# Recognition of a YolD-like protein by a helical minibinder

The starting design was a 69-residue minibinder that laid its third helix across a YolD-like family protein from Alicyclobacillaceae.

Target sequence: MRIIDGNIFESMRIILPEHCEAMKRLEKEEKRQPRPVLDEQKIEEMSRVLADAIQDQRYISVIVYKPFGPDRVEIIPEKIDPYSKQLKGKDQEGNMRNIPLTDLIDVE

Starting binder sequence: SLLEQIEEGIKELKELAEENGSERLRYMYRMAKEMMQAPSGSEEEQRAYYFALAIMLRVMIREVKKQQQ

Modelled complex:
């Protein structure tokens, strides 16, 4: 039989900073979202929207994968750069945006 | 499958490059071939890489075909 009353130091325990930081890292990693799986139909749809928007020079919403929640970016896409594998476009403030194609999960 | 779609796109890009004699299209074809050969990382990262390649190929081919109109 274990004696629980022998744990009087439990209330006086000092949590070391590195232990707290390790706990935070483990909790954060549990919330990491996997990359979505895109099927053939979705890839075709995204490709059509991108190609048309580049030609028409109109705004689209681009949904960008992030491990802890996607970002939404509004841009006029200008081109796909095959060397850097990026979608290049300009946002509403006129700033150039470069979005890695590997992080592209949707376009609207 | 996704790999079959990519292979078909690369074949189509090669044919377009040969028909047009375009150095830009030949460059795009070489880049696509290289991308097929060397994904690394986790299975998830490799899958994202092939999604990117499929999208790039489809957009480039659509743009080339529209310019030929």
């Amino acid at each position: 039989m274990r004696i629980i009353d022998g744990n009087i130091f439990e209330s006086m325990r000092i949590i070391l900073p590195e232990h707290c930081e390790a706990m935070k890292r483990l909790e954060k990693e549990e919330k990491r979202q996997p990359r979505p799986v895109l099927d053939e139909q979705k890839i075709e749809e995204m490709s059509r929207v991108l190609a048309d928007a580049i030609q028409d020079q109109r705004y689209i919403s681009v949904i960008v994968y992030k491990p802890f929640g996607p970002d939404r970016v509004e841009i006029i896409p200008e081109k796909i750069d095959p060397y850097s594998k990026q979608l290049k476009g300009k946002d509403q403030e006129g700033n150039m945006r470069n979005i890695p194609l590997t992080d592209l999960i949707d376009v609207e | 499958s996704l790999l079959e779609q990519i292979e078909e796109g690369i074949k189509e890009l090669k044919e377009l490059a040969e028909e047009n004699g375009s150095e830009r299209l030949r460059y795009m074809y070489r880049m696509a071939k290289e991308m097929m050969q060397a994904p690394s990382g986790s299975e998830e990262e490799q899958r994202a890489y092939y999604f990117a390649l499929a999208i790039m190929l489809r957009v480039m081919i659509r743009e080339v075909k529209k310019q030929q109109q």

At one end of this helix, binder Glu44, Arg47 and Ala48 met the target loop bearing Pro34, Arg35 and Val37. Binder Phe51, Ala52, Met56 and Val59 made largely nonpolar contacts, while Arg58, Arg62 and Lys66 formed salt bridges to acidic residues on a target helix. All structures and binding effects described here were predicted by a model, and experiments might show otherwise.

## 1. Arg58 to His

With binder Arg58 changed to His, the variant ranked lower than the starting design. Histidine still touched target Glu44 and Ser47, but the salt bridge to Glu44 disappeared. A shorter, mostly uncharged side chain was probably a poorer partner for that carboxylate. The parent sequence was retained.

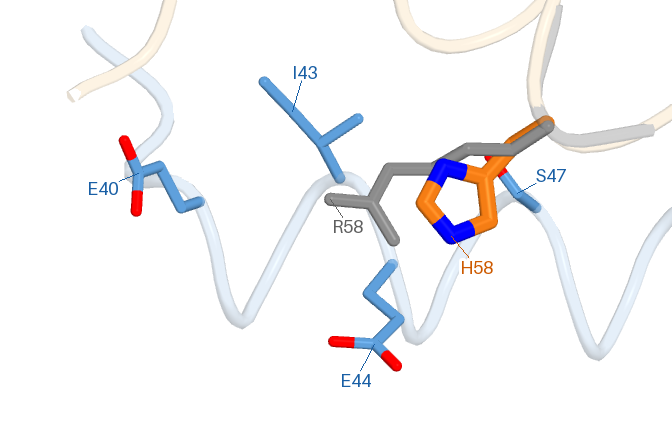
Arg58 to His near target Glu44 and Ser47, with the old side chain gray, the new one orange and target residues blue. Only one of the repeated predictions is pictured each time, with dashes for its possible hydrogen bonds; the text goes by what most predictions agree on, which may be fewer bonds.

## 2. Met28 to Ile

Mutating Met28 to Ile, in the binder's second helix, was expected to enhance affinity. Neither residue touched the target consistently in this comparison, so the contacts left the gain unexplained. This variant became the parent sequence.

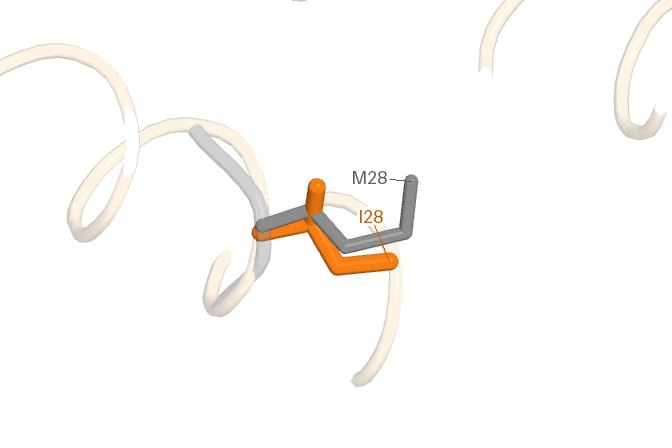
Met28 to Ile, with no target residue close enough to draw.

## 3. Ala48 to Ser

Binder Ala48 to Ser ranked far lower and was discarded. Alanine had rested against target Arg35, whereas serine only grazed Arg35 and Thr102. The hydroxyl may have been costly to shield from water without a partner. New backbone hydrogen bonds from binder Ser1 and Leu2 to target Glu40 did not compensate.

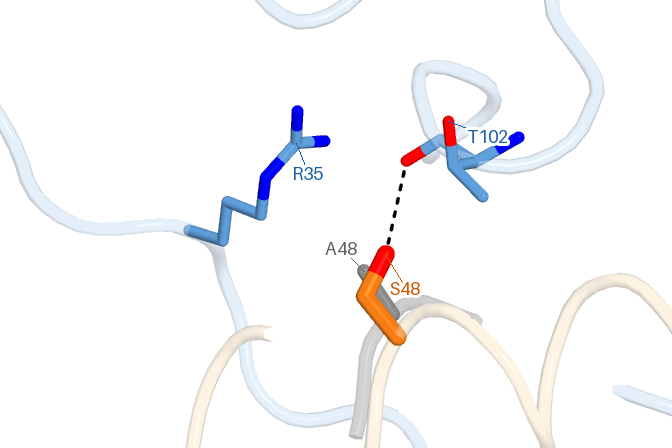
Ala48 to Ser beside target Arg35 and Thr102.

## 4. Arg62 to Ile

Replacing binder Arg62 with Ile was predicted to enhance affinity. In the parent sequence, the arginine lay against target Arg48 and Ala51 and no longer made its initial salt bridges. Isoleucine kept both contacts and added Ser47, although binder Met56 lost target Leu101. A compact hydrocarbon plausibly suited this patch better than a positive charge next to Arg48. Ile62 was carried forward.

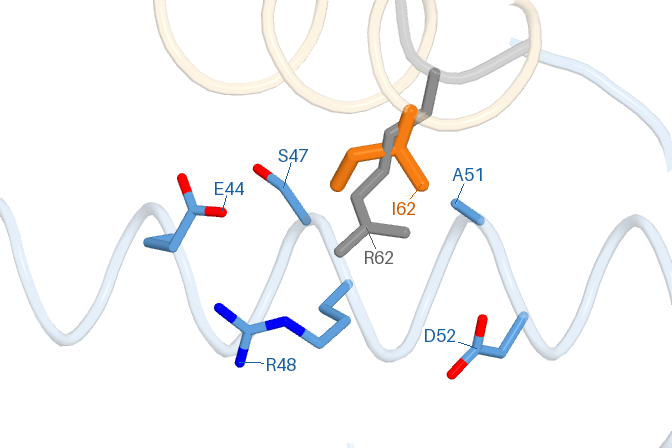
Arg62 to Ile among target Ser47, Arg48 and Ala51.

## 5. Ile55 to Leu

The variant with binder Ile55 changed to Leu ranked higher and became the parent sequence. Isoleucine had only brushed the surrounding target residues, while leucine settled against Met46, Ser47 and Leu50. Binder Phe51 exchanged target Val37 for Lys42 and Met46, and binder Met56 regained target Leu101. Since these side chains are isomers, shape was the likely cause: leucine branches farther from the backbone and may have filled the site better.

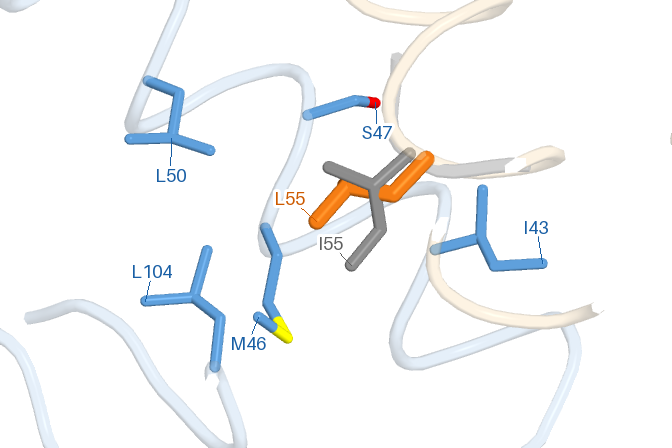
Ile55 to Leu near target Met46, Ser47 and Leu50.

## 6. Ala48 to Asp

Binder Ala48 to Asp was expected to reduce affinity and was not kept. Aspartate preserved the contact with target Arg35 and added a salt bridge to it, but binder Glu44 lost its hydrogen bond to that residue's backbone. Taken with the serine result, this suggested that a small nonpolar group fitted best, even beside a positive charge.

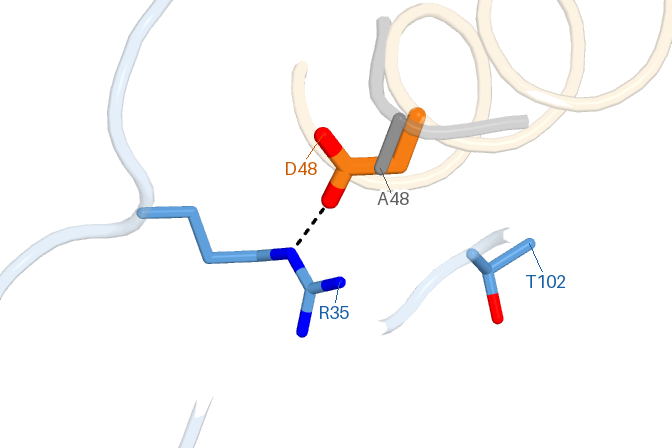
Ala48 to Asp beside target Arg35 and Thr102.

## 7. Phe51 to Glu

Changing binder Phe51 to Glu left the ranking about the same. The ring had touched target Leu38, Lys42, Ile43 and Met46. Glutamate retained Leu38 and Ile43 and formed a hydrogen bond to the Leu38 backbone, which perhaps offset the lost packing. Phe51 stayed in the parent sequence.

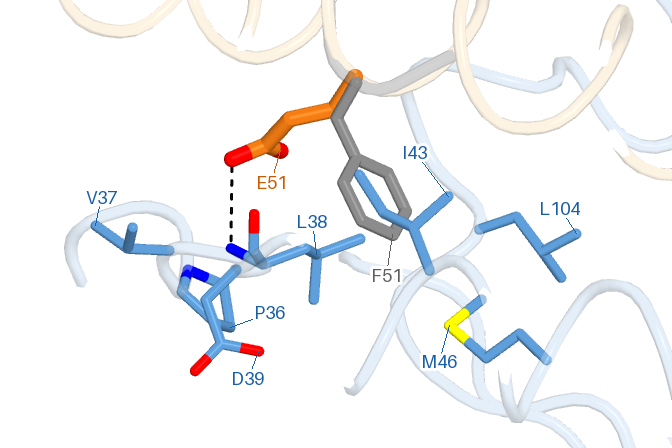
Phe51 to Glu near target Leu38, Ile43 and Met46.

## 8. Gln37 to Ala

Gln37 to Ala, in the binder's second helix, had little effect on predicted affinity and was not adopted. Neither side chain made a lasting contact with the target, so shortening it presumably cost the interface nothing.

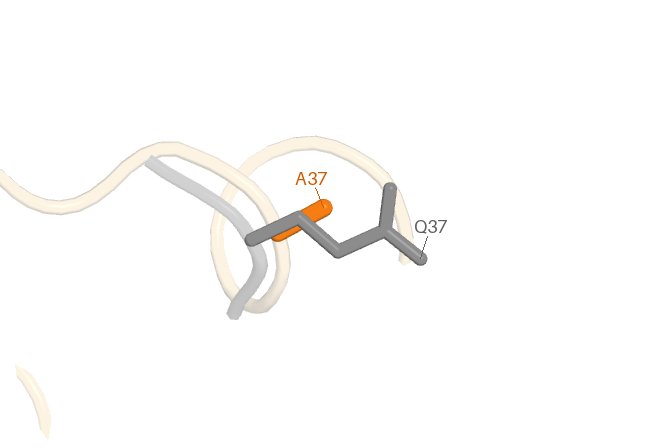
Gln37 to Ala, with no target residue within drawing distance.

## 9. Lys66 to Tyr

Binder Lys66 to Tyr ranked level with the parent sequence, which was retained. Lysine had made a salt bridge to target Asp52 and a hydrogen bond to Gln55. Tyrosine instead hydrogen-bonded to Asp52 and lay against Ala51, Asp52 and Gln55, apparently an even trade.

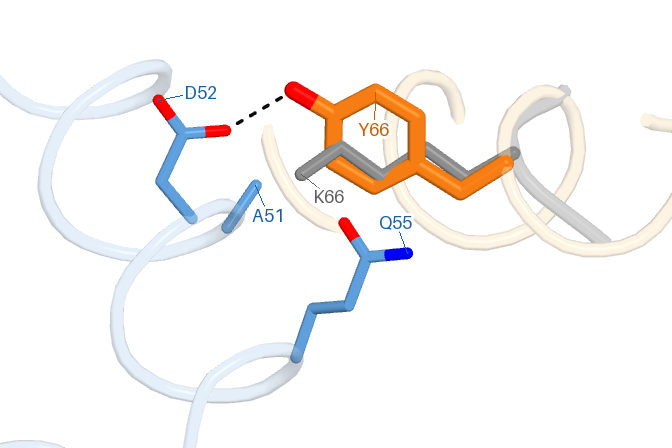
Lys66 to Tyr beside target Ala51, Asp52 and Gln55.

## 10. Arg47 to Gln

Mutating binder Arg47 to Gln scarcely altered the expected affinity. Arginine had leaned on target Val37, while glutamine found no stable partner, suggesting that this contact contributed little. The mutation was left out.

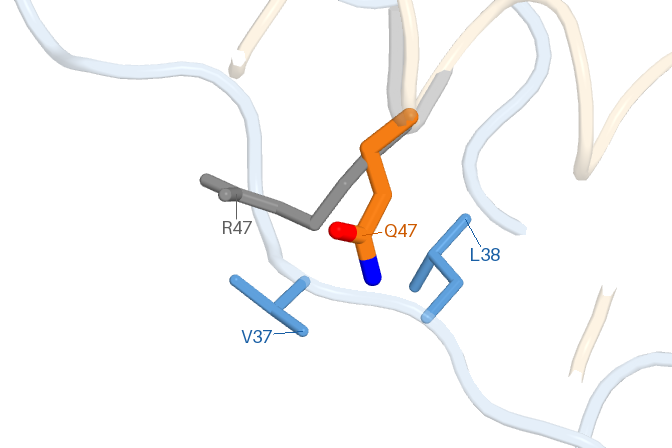
Arg47 to Gln near target Val37 and Leu38.

## 11. Phe51 to His

With binder Phe51 changed to His, the ranking was again similar. Histidine gave up target Lys42, Ile43 and Met46, touched Val37 and Leu38, and hydrogen-bonded to the Leu38 backbone as glutamate had. The site seemed to accept either broad nonpolar packing or a polar link to the loop. The parent sequence kept phenylalanine.

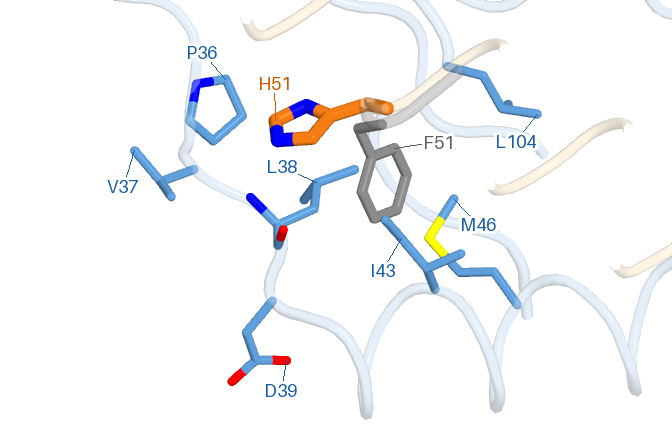
Phe51 to His near target Val37, Leu38 and Ile43.

## 12. Glu45 to Leu

Binder Glu45 to Leu was predicted to leave affinity essentially unchanged and was not carried forward. Both residues only skimmed target Arg35, probably too lightly for charge or hydrophobicity to matter.

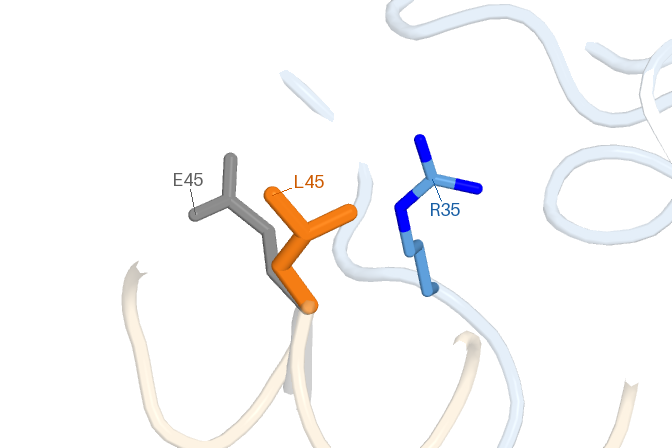
Glu45 to Leu near target Arg35.

## 13. Leu55 to Ala

Trimming binder Leu55 to Ala was expected to reduce affinity sharply. The complex could not be modelled with confidence, so no new contacts could be assigned. A methyl group probably could not fill the space leucine had occupied against target Met46, Ser47 and Leu50. Leu55 was retained.

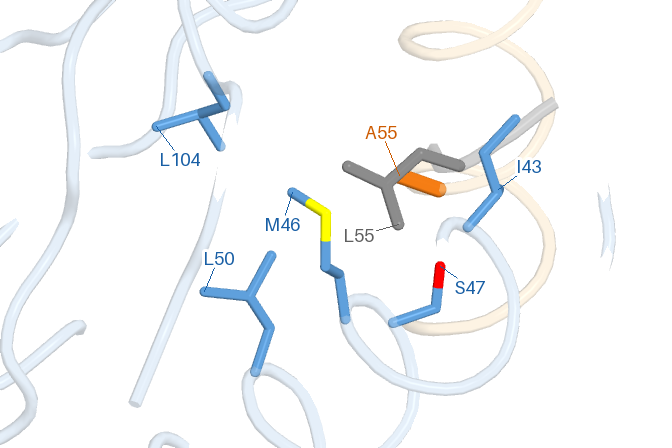
Leu55 to Ala with target Met46, Ser47 and Leu50.

## 14. Ala54 to Trp

Binder Ala54 to Trp ranked far lower and was dropped. Both residues touched target Ile43, but with tryptophan present, binder Phe51 lost target Lys42 and Met46, and binder Arg58 lost Ile43. Although other contacts formed, the large indole probably crowded a closely fitting part of the interface.

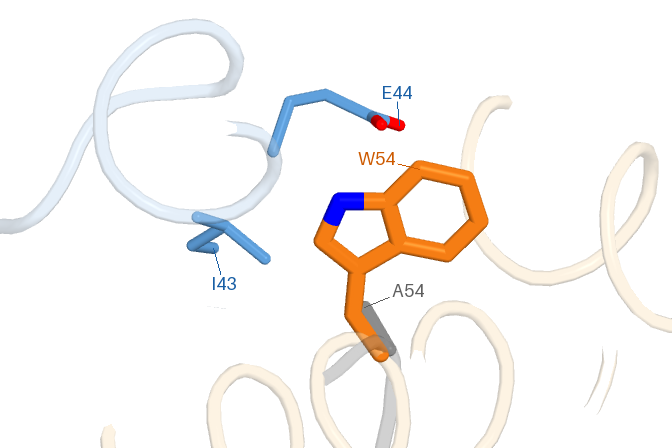
Ala54 to Trp beside target Ile43 and Glu44.

## 15. Met56 to Trp

Replacing binder Met56 with Trp was expected to reduce affinity, so the parent sequence stood. Methionine had reached target Ile80, Pro82 and Leu101. Tryptophan missed Leu101, and binder Val59 lost target Ala51. The rigid rings may have been too bulky for this nonpolar patch.

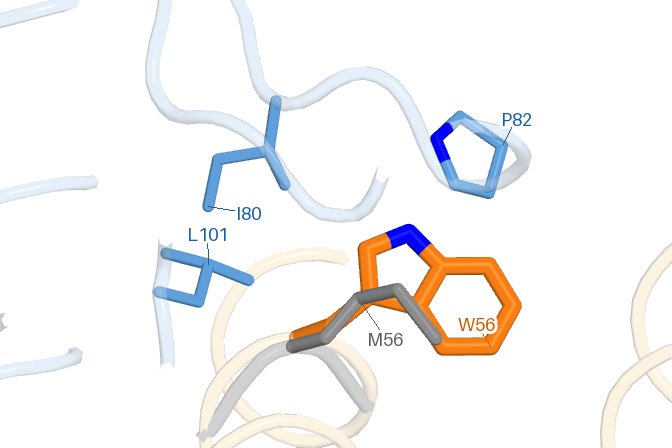
Met56 to Trp near target Ile80, Pro82 and Leu101.

## 16. Met56 to Leu

Binder Met56 to Leu ranked about equal to the parent sequence and was not adopted. Leucine preserved the contacts with target Ile80, Pro82 and Leu101, although binder Val59 lost target Ala51 and binder Met60 lost Pro82. A medium-sized aliphatic chain appeared sufficient here.

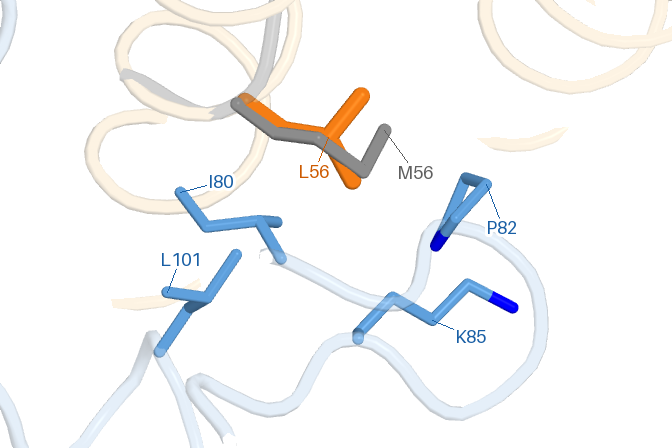
Met56 to Leu near target Ile80, Pro82 and Leu101.

## 17. Ile62 to Phe

The mutation of binder Ile62 to Phe ranked lower, and isoleucine stayed. Both touched target Ser47, Arg48 and Ala51, so the contacts did not explain the loss. A flat ring may have fitted less well than a compact branched chain.

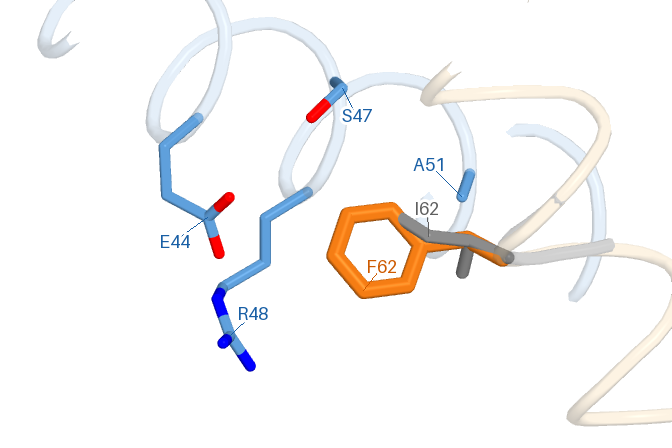
Ile62 to Phe among target Ser47, Arg48 and Ala51.

## 18. Glu44 to Ile

Binder Glu44 to Ile made little difference to predicted affinity and was not kept. Isoleucine still touched target Arg35 but lost Pro34 and the hydrogen bond to the Arg35 backbone. A new hydrogen bond from binder Arg47 to the backbone of target Leu38 may have helped compensate.

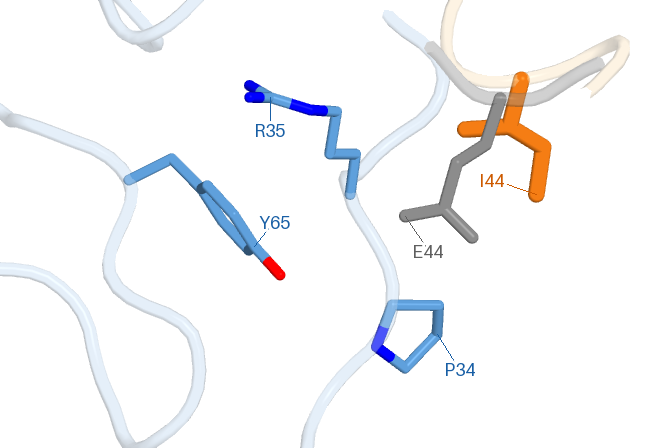
Glu44 to Ile near target Pro34, Arg35 and Tyr65.

## The resulting design

The best design carried Met28 to Ile, Arg62 to Ile and Ile55 to Leu. It ranked far higher than the start, and its interface was predicted with confidence. In this model, binder Ile28 did touch target Pro82, a possible clue to its benefit.

Final binder sequence: SLLEQIEEGIKELKELAEENGSERLRYIYRMAKEMMQAPSGSEEEQRAYYFALALMLRVMIIEVKKQQQ

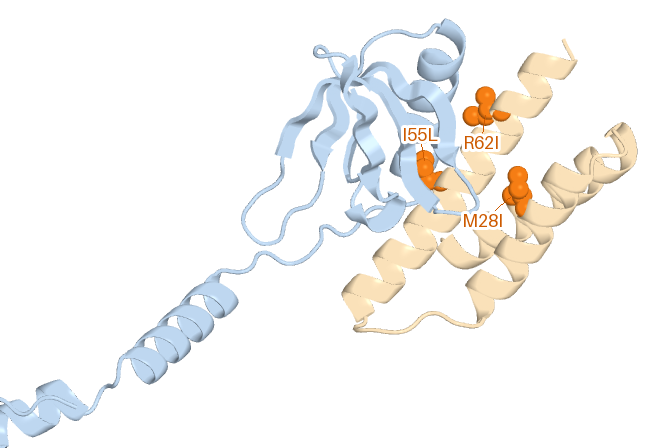
The final complex, with the target pale blue, the binder pale orange and side chains differing from the start as orange spheres.

## What the target preferred

The predictions favored closely fitted aliphatic side chains along the binder's third helix: leucine at 55 against target Met46, Ser47 and Leu50, methionine or leucine at 56 against Ile80, Pro82 and Leu101, and isoleucine at 62 against Ser47, Arg48 and Ala51. They also favored alanine at binder positions 48 and 54, facing target Arg35 and Ile43 respectively, along with arginine over histidine at 58 and isoleucine over methionine at 28.

Binder position 51 accepted phenylalanine or a polar residue that hydrogen-bonded to the target Leu38 backbone, and positions 37, 44, 45, 47 and 66 tolerated the substitutions tried. The changes predicted to be worth avoiding were polar groups at 48, a shortened side chain at 55, and bulky aromatic rings at 54, 56 or 62.